The target was response regulator rcp1 from Cytophagales.

Target sequence: MTSPVISESKRTEKHSSVLIVEDNRDQQVLIRYALQQSFNKVKPVCVDNAEEALAYLDSCVENQEELPKLVLLDLYLPEAEQGWQLLRQIKEYPVGRNMPVVVLSVSNADEDIQRSYQLGANSYIAKPLEYEQWLTYFQTMRLYWWETVTLPRQPYKR

Starting binder sequence: MDFEFLLTFLRYAARYGTKDDYYKMYRYFLRQFEEGKKNGEITEEEAKEYLEKLEKIVEEFKKRNQ

Predicted starting complex, target first:
Amino acid sequence: MTSPVISESKRTEKHSSVLIVEDNRDQQVLIRYALQQSFNKVKPVCVDNAEEALAYLDSCVENQEELPKLVLLDLYLPEAEQGWQLLRQIKEYPVGRNMPVVVLSVSNADEDIQRSYQLGANSYIAKPLEYEQWLTYFQTMRLYWWETVTLPRQPYKR
Amino acid sequence: MDFEFLLTFLRYAARYGTKDDYYKMYRYFLRQFEEGKKNGEITEEEAKEYLEKLEKIVEEFKKRNQ
């Protein structure tokens, strides 16, 4: 019997979380499923609004848990102003500044895209109409978000 | 791999992103593009079209960062 150095925290495979902020339940399901089909070992966390998103992030910090590796933020929650404000608030977190945020929106207006980047968005996706396009988009960007736009590795709690 | 989508992402980074985001996306596009050419995912005709679009995006980035 070997002597364990310290207690293991979790024996299950590590799953990086992706926070999905979307007030439409049908969209949540679609995005969650497309995400899980495209990313290996991801834990999607869906919340309906900005308050729940911030509460989730606060919970991660308070419990010393890994922050989401990626945030998918629907701009309209239900109005764009809620999305803008959430984006600003996420980027004002000391640790949240380094958490990539992808804005999802039905809008293709240059003003919305530009403002999203001005507020710190790392990407902007105009929501595709079909599930197959969601799969393609997530598969295309998986390595970029997961490996290329890298924040410092979040500590693994043993 | 959706190279038109990658070019859209790169265009947004060129127009609205930081220089760092642009260069990261640019390197990512080139890596996927070269791999796609090597593995046959991209035809010679498609490669020409993608490079023409890429050149326009590079010009947009340069204008913004004069």
């Amino acid at each position: 019997m070997t002597s364990p150095v310290i207690s293991e925290s979790k024996r299950t495979e590590k799953h990086s979380s992706v926070l999905i902020v979307e007030d439409n339940r049908d969209q949540q399901v679609l995005i969650r499923y497309a995400l899980q089909q495209s990313f290996n070992k991801v834990k999607p966390v869906c919340v309906d609004n900005a308050e729940e998103a911030l509460a989730y992030l606060d919970s991660c910090v308070e419990n010393q848990e890994e922050l989401p590796k990626l945030v998918l933020l629907d701009l309209y929650l239900p109005e764009a102003e809620q999305g803008w404000q959430l984006l600003r608030q996420i980027k004002e977190y000391p640790v949240g500044r380094n958490m990539p945020v992808v804005v999802l929106s039905v809008s293709n207006a240059d003003e919305d895209i530009q403002r999203s980047y001005q507020l710190g968005a790392n990407s902007y996706i105009a929501k595709p109409l079909e599930y197959e396009q969601w799969l393609t988009y997530f598969q295309t960007m998986r390595l970029y978000w997961w490996e290329t736009v890298t924040l410092p590795r979040q500590p693994y709690k043993r | 791999m959706d190279f038109e989508f990658l070019l859209t992402f790169l265009r947004y980074a060129a127009r609205y992103g930081t220089k760092d985001d642009y260069y990261k996306m640019y390197r990512y596009f080139l890596r996927q593009f070269e791999e796609g050419k090597k593995n046959g995912e991209i035809t010679e005709e498609e490669a020409k079209e993608y490079l023409e679009k890429l050149e326009k995006i590079v010009e947009e980035f340069k204008k913004r960062n004069q």

All structures and binding outcomes described here were computed predictions, and none was measured experimentally.

## Round 1: F5V+Y16V

F5V+Y16V was predicted to be severely damaging relative to the starting binder, the initial template (the best design so far). Binder F5 had rested against target I125, Y137, T140 and M141, and binder Y16 against target I113, Q114 and Y117. The variant could not be placed reliably, perhaps because valine was too short to cover one or both patches.

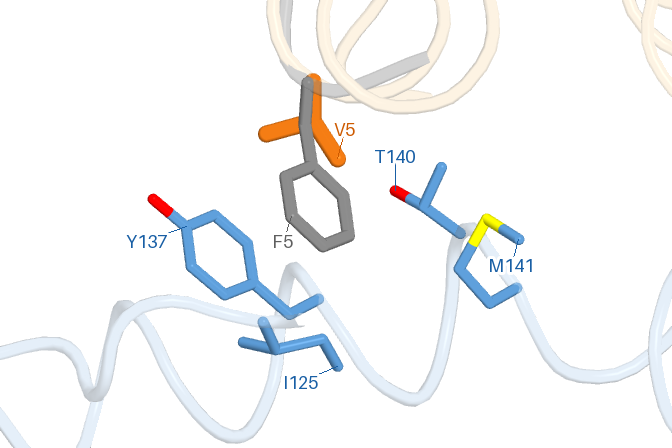
F5V overlaid on the template's pose near target I125, Y137, T140 and M141, with the old side chain gray, the new one orange and target residues blue. These views use one predicted model apiece and draw its polar contacts as dashes; the text counts only contacts that most of the models share.

## Round 2: A13M

The predicted effect of A13M was strongly negative. A13, in the binder's first helix, had only grazed target Y117, and with methionine there no dependable binding mode emerged. The longer side chain may have needed more room than this spot offered.

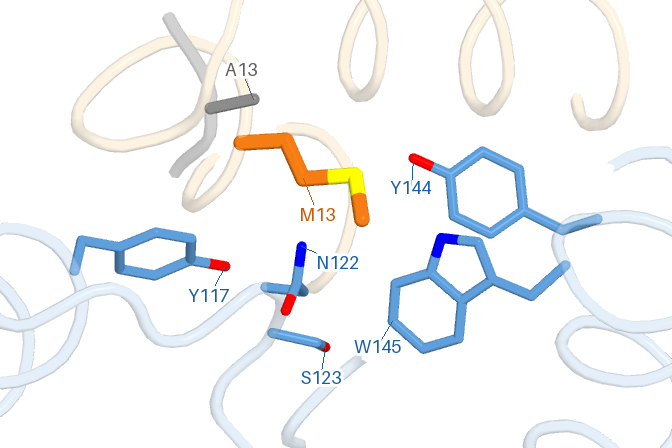
A13M with target Y117, N122, S123, Y144 and W145.

## Round 3: Y16L+D21H

Y16L+D21H had a large negative predicted effect. Leucine removed the binder ring that had met target I113, Q114 and Y117, while histidine replaced a second-helix aspartate that had lightly brushed target N122 and Y144. The modelled complex was uncertain, and neither substitution could be blamed individually.

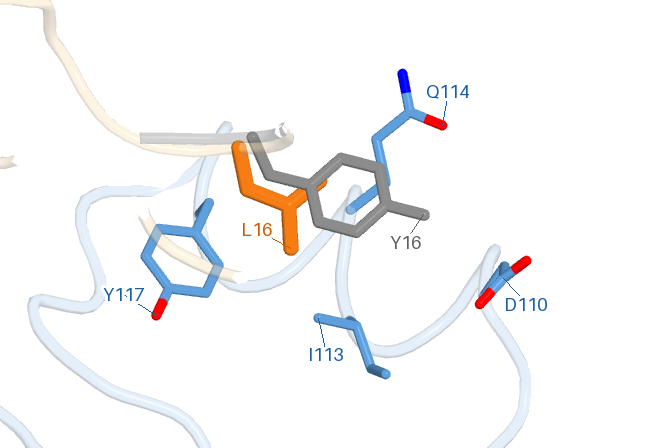
Y16L overlaid on the template's pose, with target D110, I113, Q114 and Y117.

## Round 4: M1G+Y16F

M1G+Y16F was predicted to be highly damaging. Glycine removed the side chain of binder M1, which had touched target T140. Phenylalanine kept the ring at binder position 16 but lacked its hydroxyl. No trustworthy placement was found, so the hydroxyl may have mattered near polar target Q114, although M1G could also have been responsible.

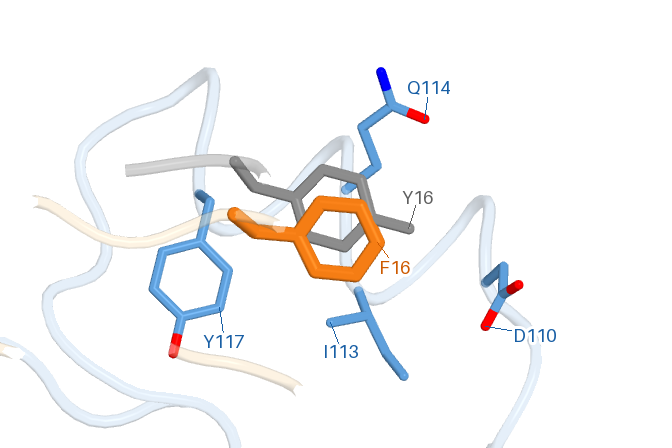
Y16F with target D110, I113, Q114 and Y117.

## Round 5: F9I

For F9I, the predicted effect was sharply negative. Binder F9 had sat against S123 and I125 on a target strand and M141 and W145 on a target helix. With isoleucine, the binder's position was unresolved. A shorter, branched side chain probably could not span this largely nonpolar patch as the flat ring had.

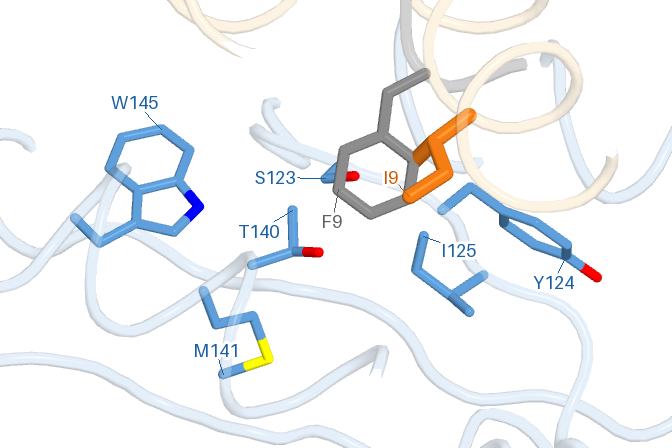
F9I with target S123, Y124, I125, T140, M141 and W145.

## Round 6: L6F

L6F was predicted to be damaging. Binder L6 had contacted target T140, and phenylalanine kept that contact while also reaching target Y144. However, binder M1 lost touch with target T140, and binder Y28 lost its hydrogen bond to that residue's backbone. The bulkier ring appeared to gain its new contact at the expense of existing ones.

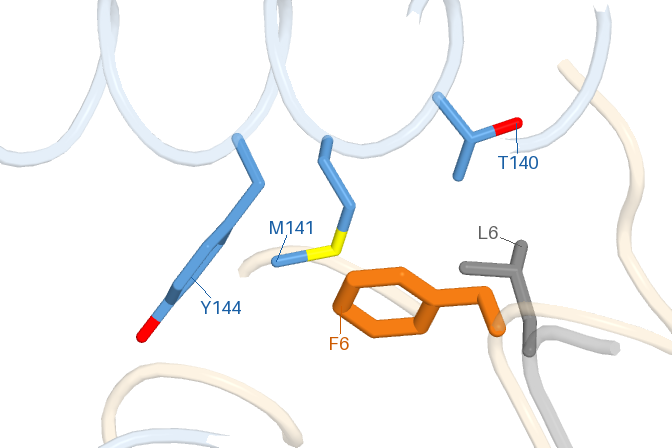
L6F with target T140, M141 and Y144.

## Round 7: M1D+R31E

M1D+R31E was predicted to be tolerated, performing about as well as the template, which was retained. Aspartate gave up the contact of binder M1 with target T140, and binder position 31 had no persistent contact as either arginine or glutamate. The binder also adopted a different pose. Neither original side chain seemed essential, though the altered pose made that inference tentative.

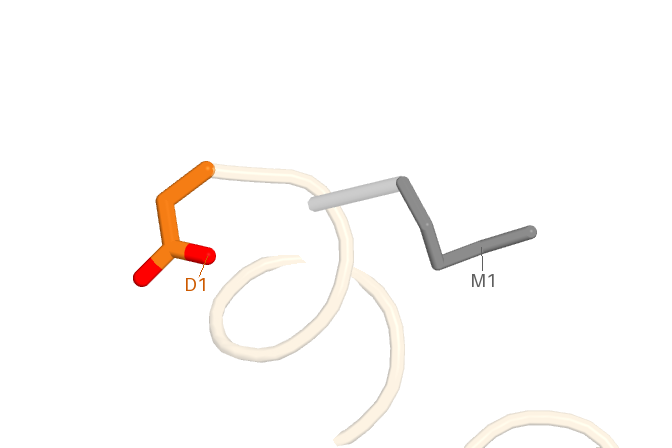
M1D with the old binder overlaid on the new pose and no target residue near enough to be drawn.

## Round 8: F9Y

F9Y had a strongly negative predicted effect. It added only a hydroxyl to the binder ring that had met target S123, I125, M141 and W145, yet the complex could no longer be modelled with confidence. A buried hydroxyl needs both space and a hydrogen-bond partner, and this one may have lacked either.

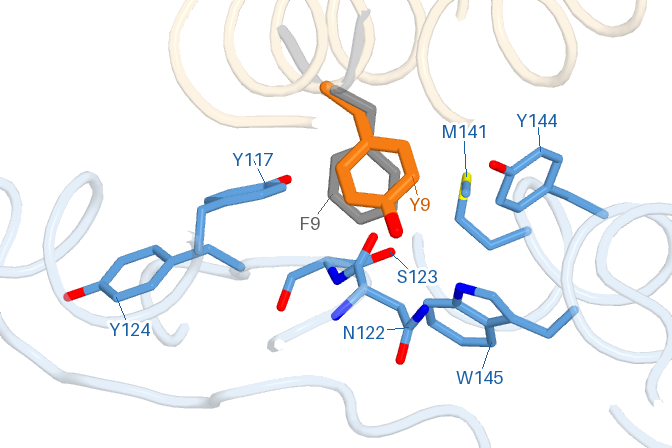
F9Y overlaid on the template's pose, with target Y117, N122, S123, Y124, M141, Y144 and W145.

## Round 9: D2L+Y12V

The pair D2L+Y12V was predicted to be very damaging. Binder D2 had touched target T136 and formed a backbone hydrogen bond to target T140, while binder Y12 had lain against target I113, Y117 and Y124. The variant had no reliable placement. A greasy residue in the opening loop or a β-branched one in the helix might each have been unfavorable.

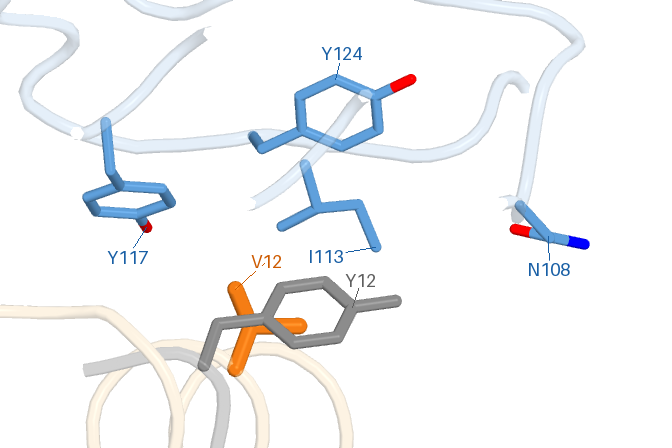
Y12V with target N108, I113, Y117 and Y124.

## Round 10: F5D+F9H

With F5D+F9H, the predicted effect was large and negative. The two binder phenylalanines, a helical turn apart, had shared target I125 and M141, and their replacement left the binding mode undefined. Burying polar groups there, particularly a charged aspartate, would probably have meant shedding water with little in return.

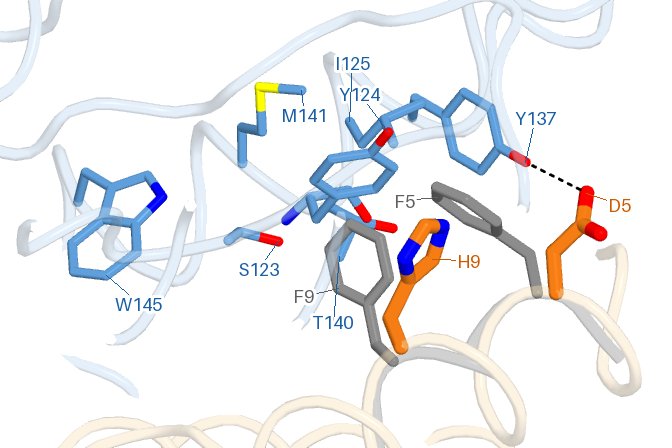
F5D+F9H with target S123, Y124, I125, Y137, T140, M141 and W145.

## Round 11: F5L+F9Q

The predicted effect of F5L+F9Q was negative. In a shifted pose, binder L5 met target Q133 and Y137, while binder Q9 hydrogen-bonded to target S123 and touched target Y137. Neither retained the contacts with target I125 and M141. Hydrogen bonds appeared from binder Y16 to target D110 and from binder D21 to target N122, but binder M1 and D2 lost their hold on target T140, and D2 also left target T136. The new polar contacts apparently did not repay the lost packing.

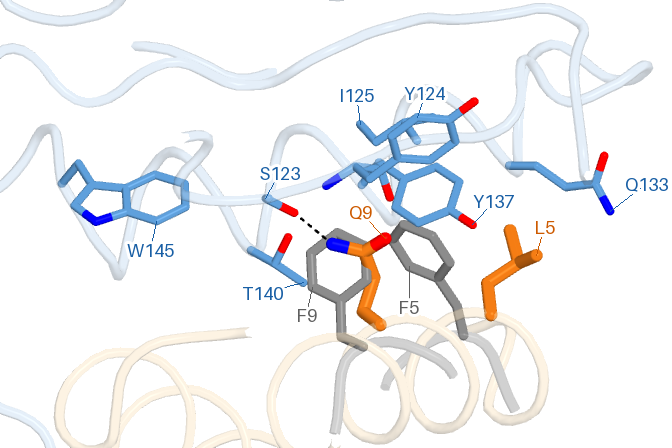
F5L+F9Q with target S123, Y124, I125, Q133, Y137, T140 and W145.

## Round 12: F5V

F5V on its own was predicted to be severely damaging. Where binder F5 had covered target I125, Y137, T140 and M141, valine yielded no credible arrangement, plausibly for lack of reach. This substitution was thus sufficient for a loss like that in round 1, which left the effect of Y16V unknown.

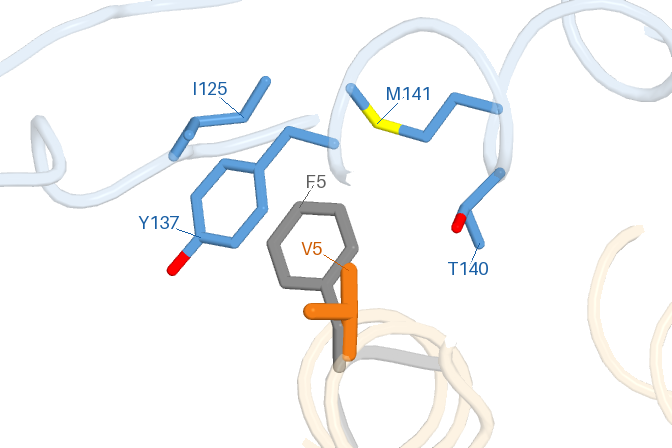
F5V with target I125, Y137, T140 and M141.

## Round 13: Y12N

Y12N was predicted to be advantageous, and the variant became the template. Binder N12 stayed against target I113 and Y117 but no longer reached target Y124, while binder Y28 gained a contact with target T148. A smaller polar residue may have let the binder settle differently, although the contacts alone did not clearly explain the gain.

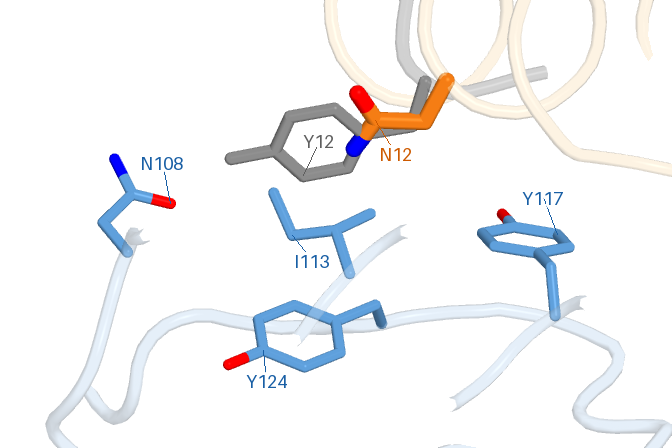
Y12N with target N108, I113, Y117 and Y124.

## Round 14: D2S+F5I

D2S+F5I had a large positive predicted effect, and both substitutions joined Y12N in the template. In the preceding template, binder F5 had contacted only target Y137, whereas I5 fitted against target T136, Y137, T140 and M141. Binder S2 lost the aspartate's contact with target T136 but kept the backbone hydrogen bond to target T140. Binder F9 regained target S123 and W145, binder K24 reached target L151, and binder Y28 left target T148.

Isoleucine, longer than valine and more compact than phenylalanine, may have seated the binder's first helix more snugly. Neither substitution was tested alone, however, so the gain belonged to the pair.

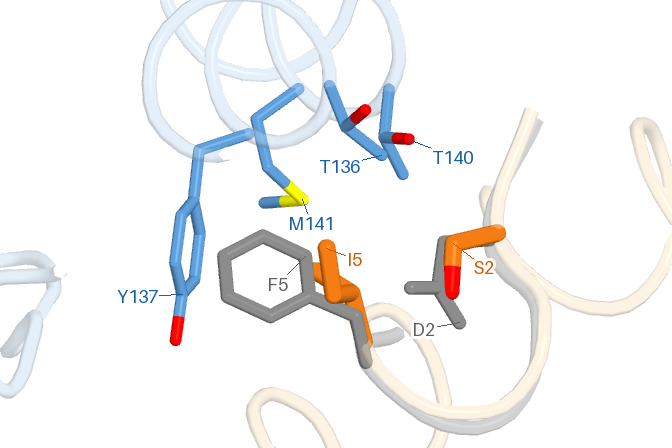
D2S+F5I with target T136, Y137, T140 and M141.

## Round 15: N12I

N12I was predicted to be highly damaging. Binder N12 had contacted target I113 and Y117, and although isoleucine might seem suited to such neighbors, the variant could not be positioned with any certainty. Together with the valine in round 9, this suggested that position 12 accommodated nonpolar β-branched side chains poorly.

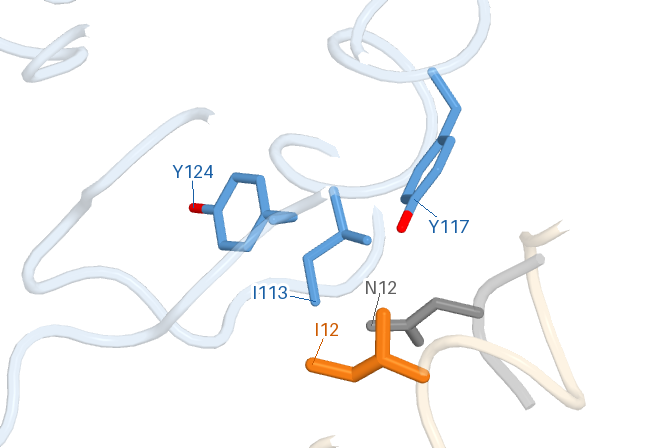
N12I with target I113, Y117 and Y124.

## Round 16: F9W

For F9W, the predicted effect was strongly negative. Binder F9 had engaged target S123, I125, Y137, M141 and W145, of which tryptophan kept only I125 and M141 while adding target T140. Binder M1 moved from target T140 to L143, and binder M25 gained a contact with target W145 and a backbone hydrogen bond to target Y144. Meanwhile, binder I5 lost target M141 and binder D20 lost target R153. The larger ring probably fitted poorly and forced the surrounding interface to rearrange.

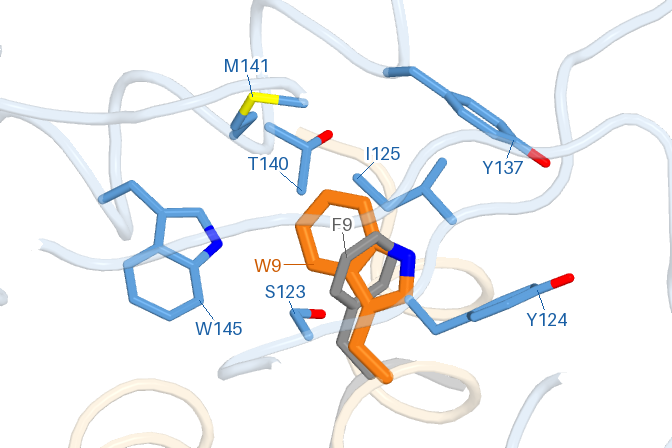
F9W with target S123, Y124, I125, Y137, T140, M141 and W145.

## Round 17: S2T+I5F

S2T+I5F was predicted to be very damaging. Binder T2 touched target T140 without the backbone hydrogen bond that serine had made, and the restored binder F5 met only target T136, losing Y137, T140 and M141. Binder Y28 regained target T148, but binder M1 lost target T140 and binder F9 lost target S123 and W145. This largely reversed the contact changes of round 14, consistent with a preference for isoleucine at position 5, though again two positions had changed together.

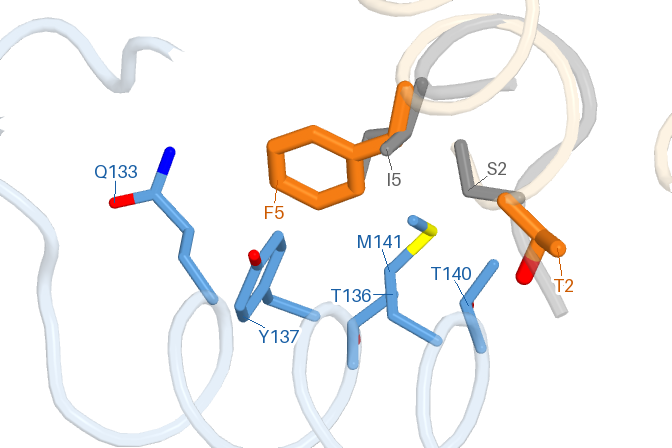
S2T+I5F with target Q133, T136, Y137, T140 and M141.

## Final design and target preferences

The best design carried D2S+F5I+Y12N, with a strongly positive predicted effect relative to the start and a confidently modelled interface.

Final binder sequence: MSFEILLTFLRNAARYGTKDDYYKMYRYFLRQFEEGKKNGEITEEEAKEYLEKLEKIVEEFKKRNQ

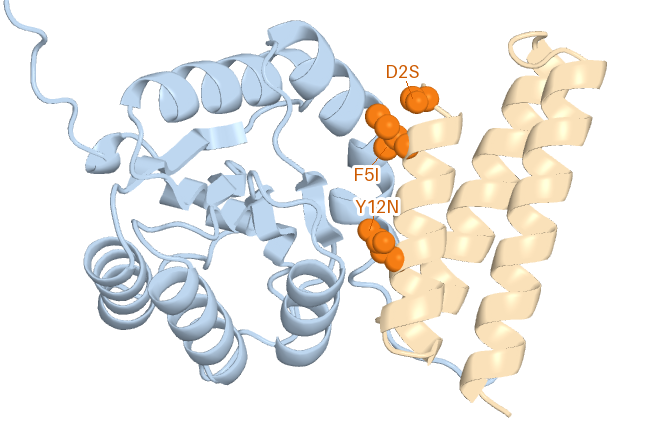
The whole final complex, with the target pale blue, the binder pale orange and the side chains that differ from the start as orange spheres.

The predictions favored a closely fitted nonpolar core on the binder's first helix. Phenylalanine at position 9 bridged target S123 and I125 to Y137, M141 and W145. Isoleucine at position 5 covered target T136, Y137, T140 and M141, and was favored together with serine at position 2, which kept a backbone hydrogen bond to target T140. Leucine was preferred at binder position 6, and the small, polar asparagine at position 12, beside target I113 and Y117. Binder Y16 shared that patch and seemed worth keeping, although it was never changed alone.

On the second helix, binder D20 met target R153, binder K24 hydrogen-bonded to the backbone of target V149 and L151, and binder M25 and Y28 lay against target Y144, with Y28 also bonding to the target T140 backbone. Alternatives at these positions went untested.

The predictions disfavored isoleucine, tyrosine or tryptophan at binder position 9, valine at 5, polar residues at both 5 and 9, phenylalanine at 6, isoleucine at 12 and methionine at 13. Overall, they favored side chains shaped to preserve the packing around target I125, T140 and M141 over added bulk or new hydrogen bonds gained at its expense.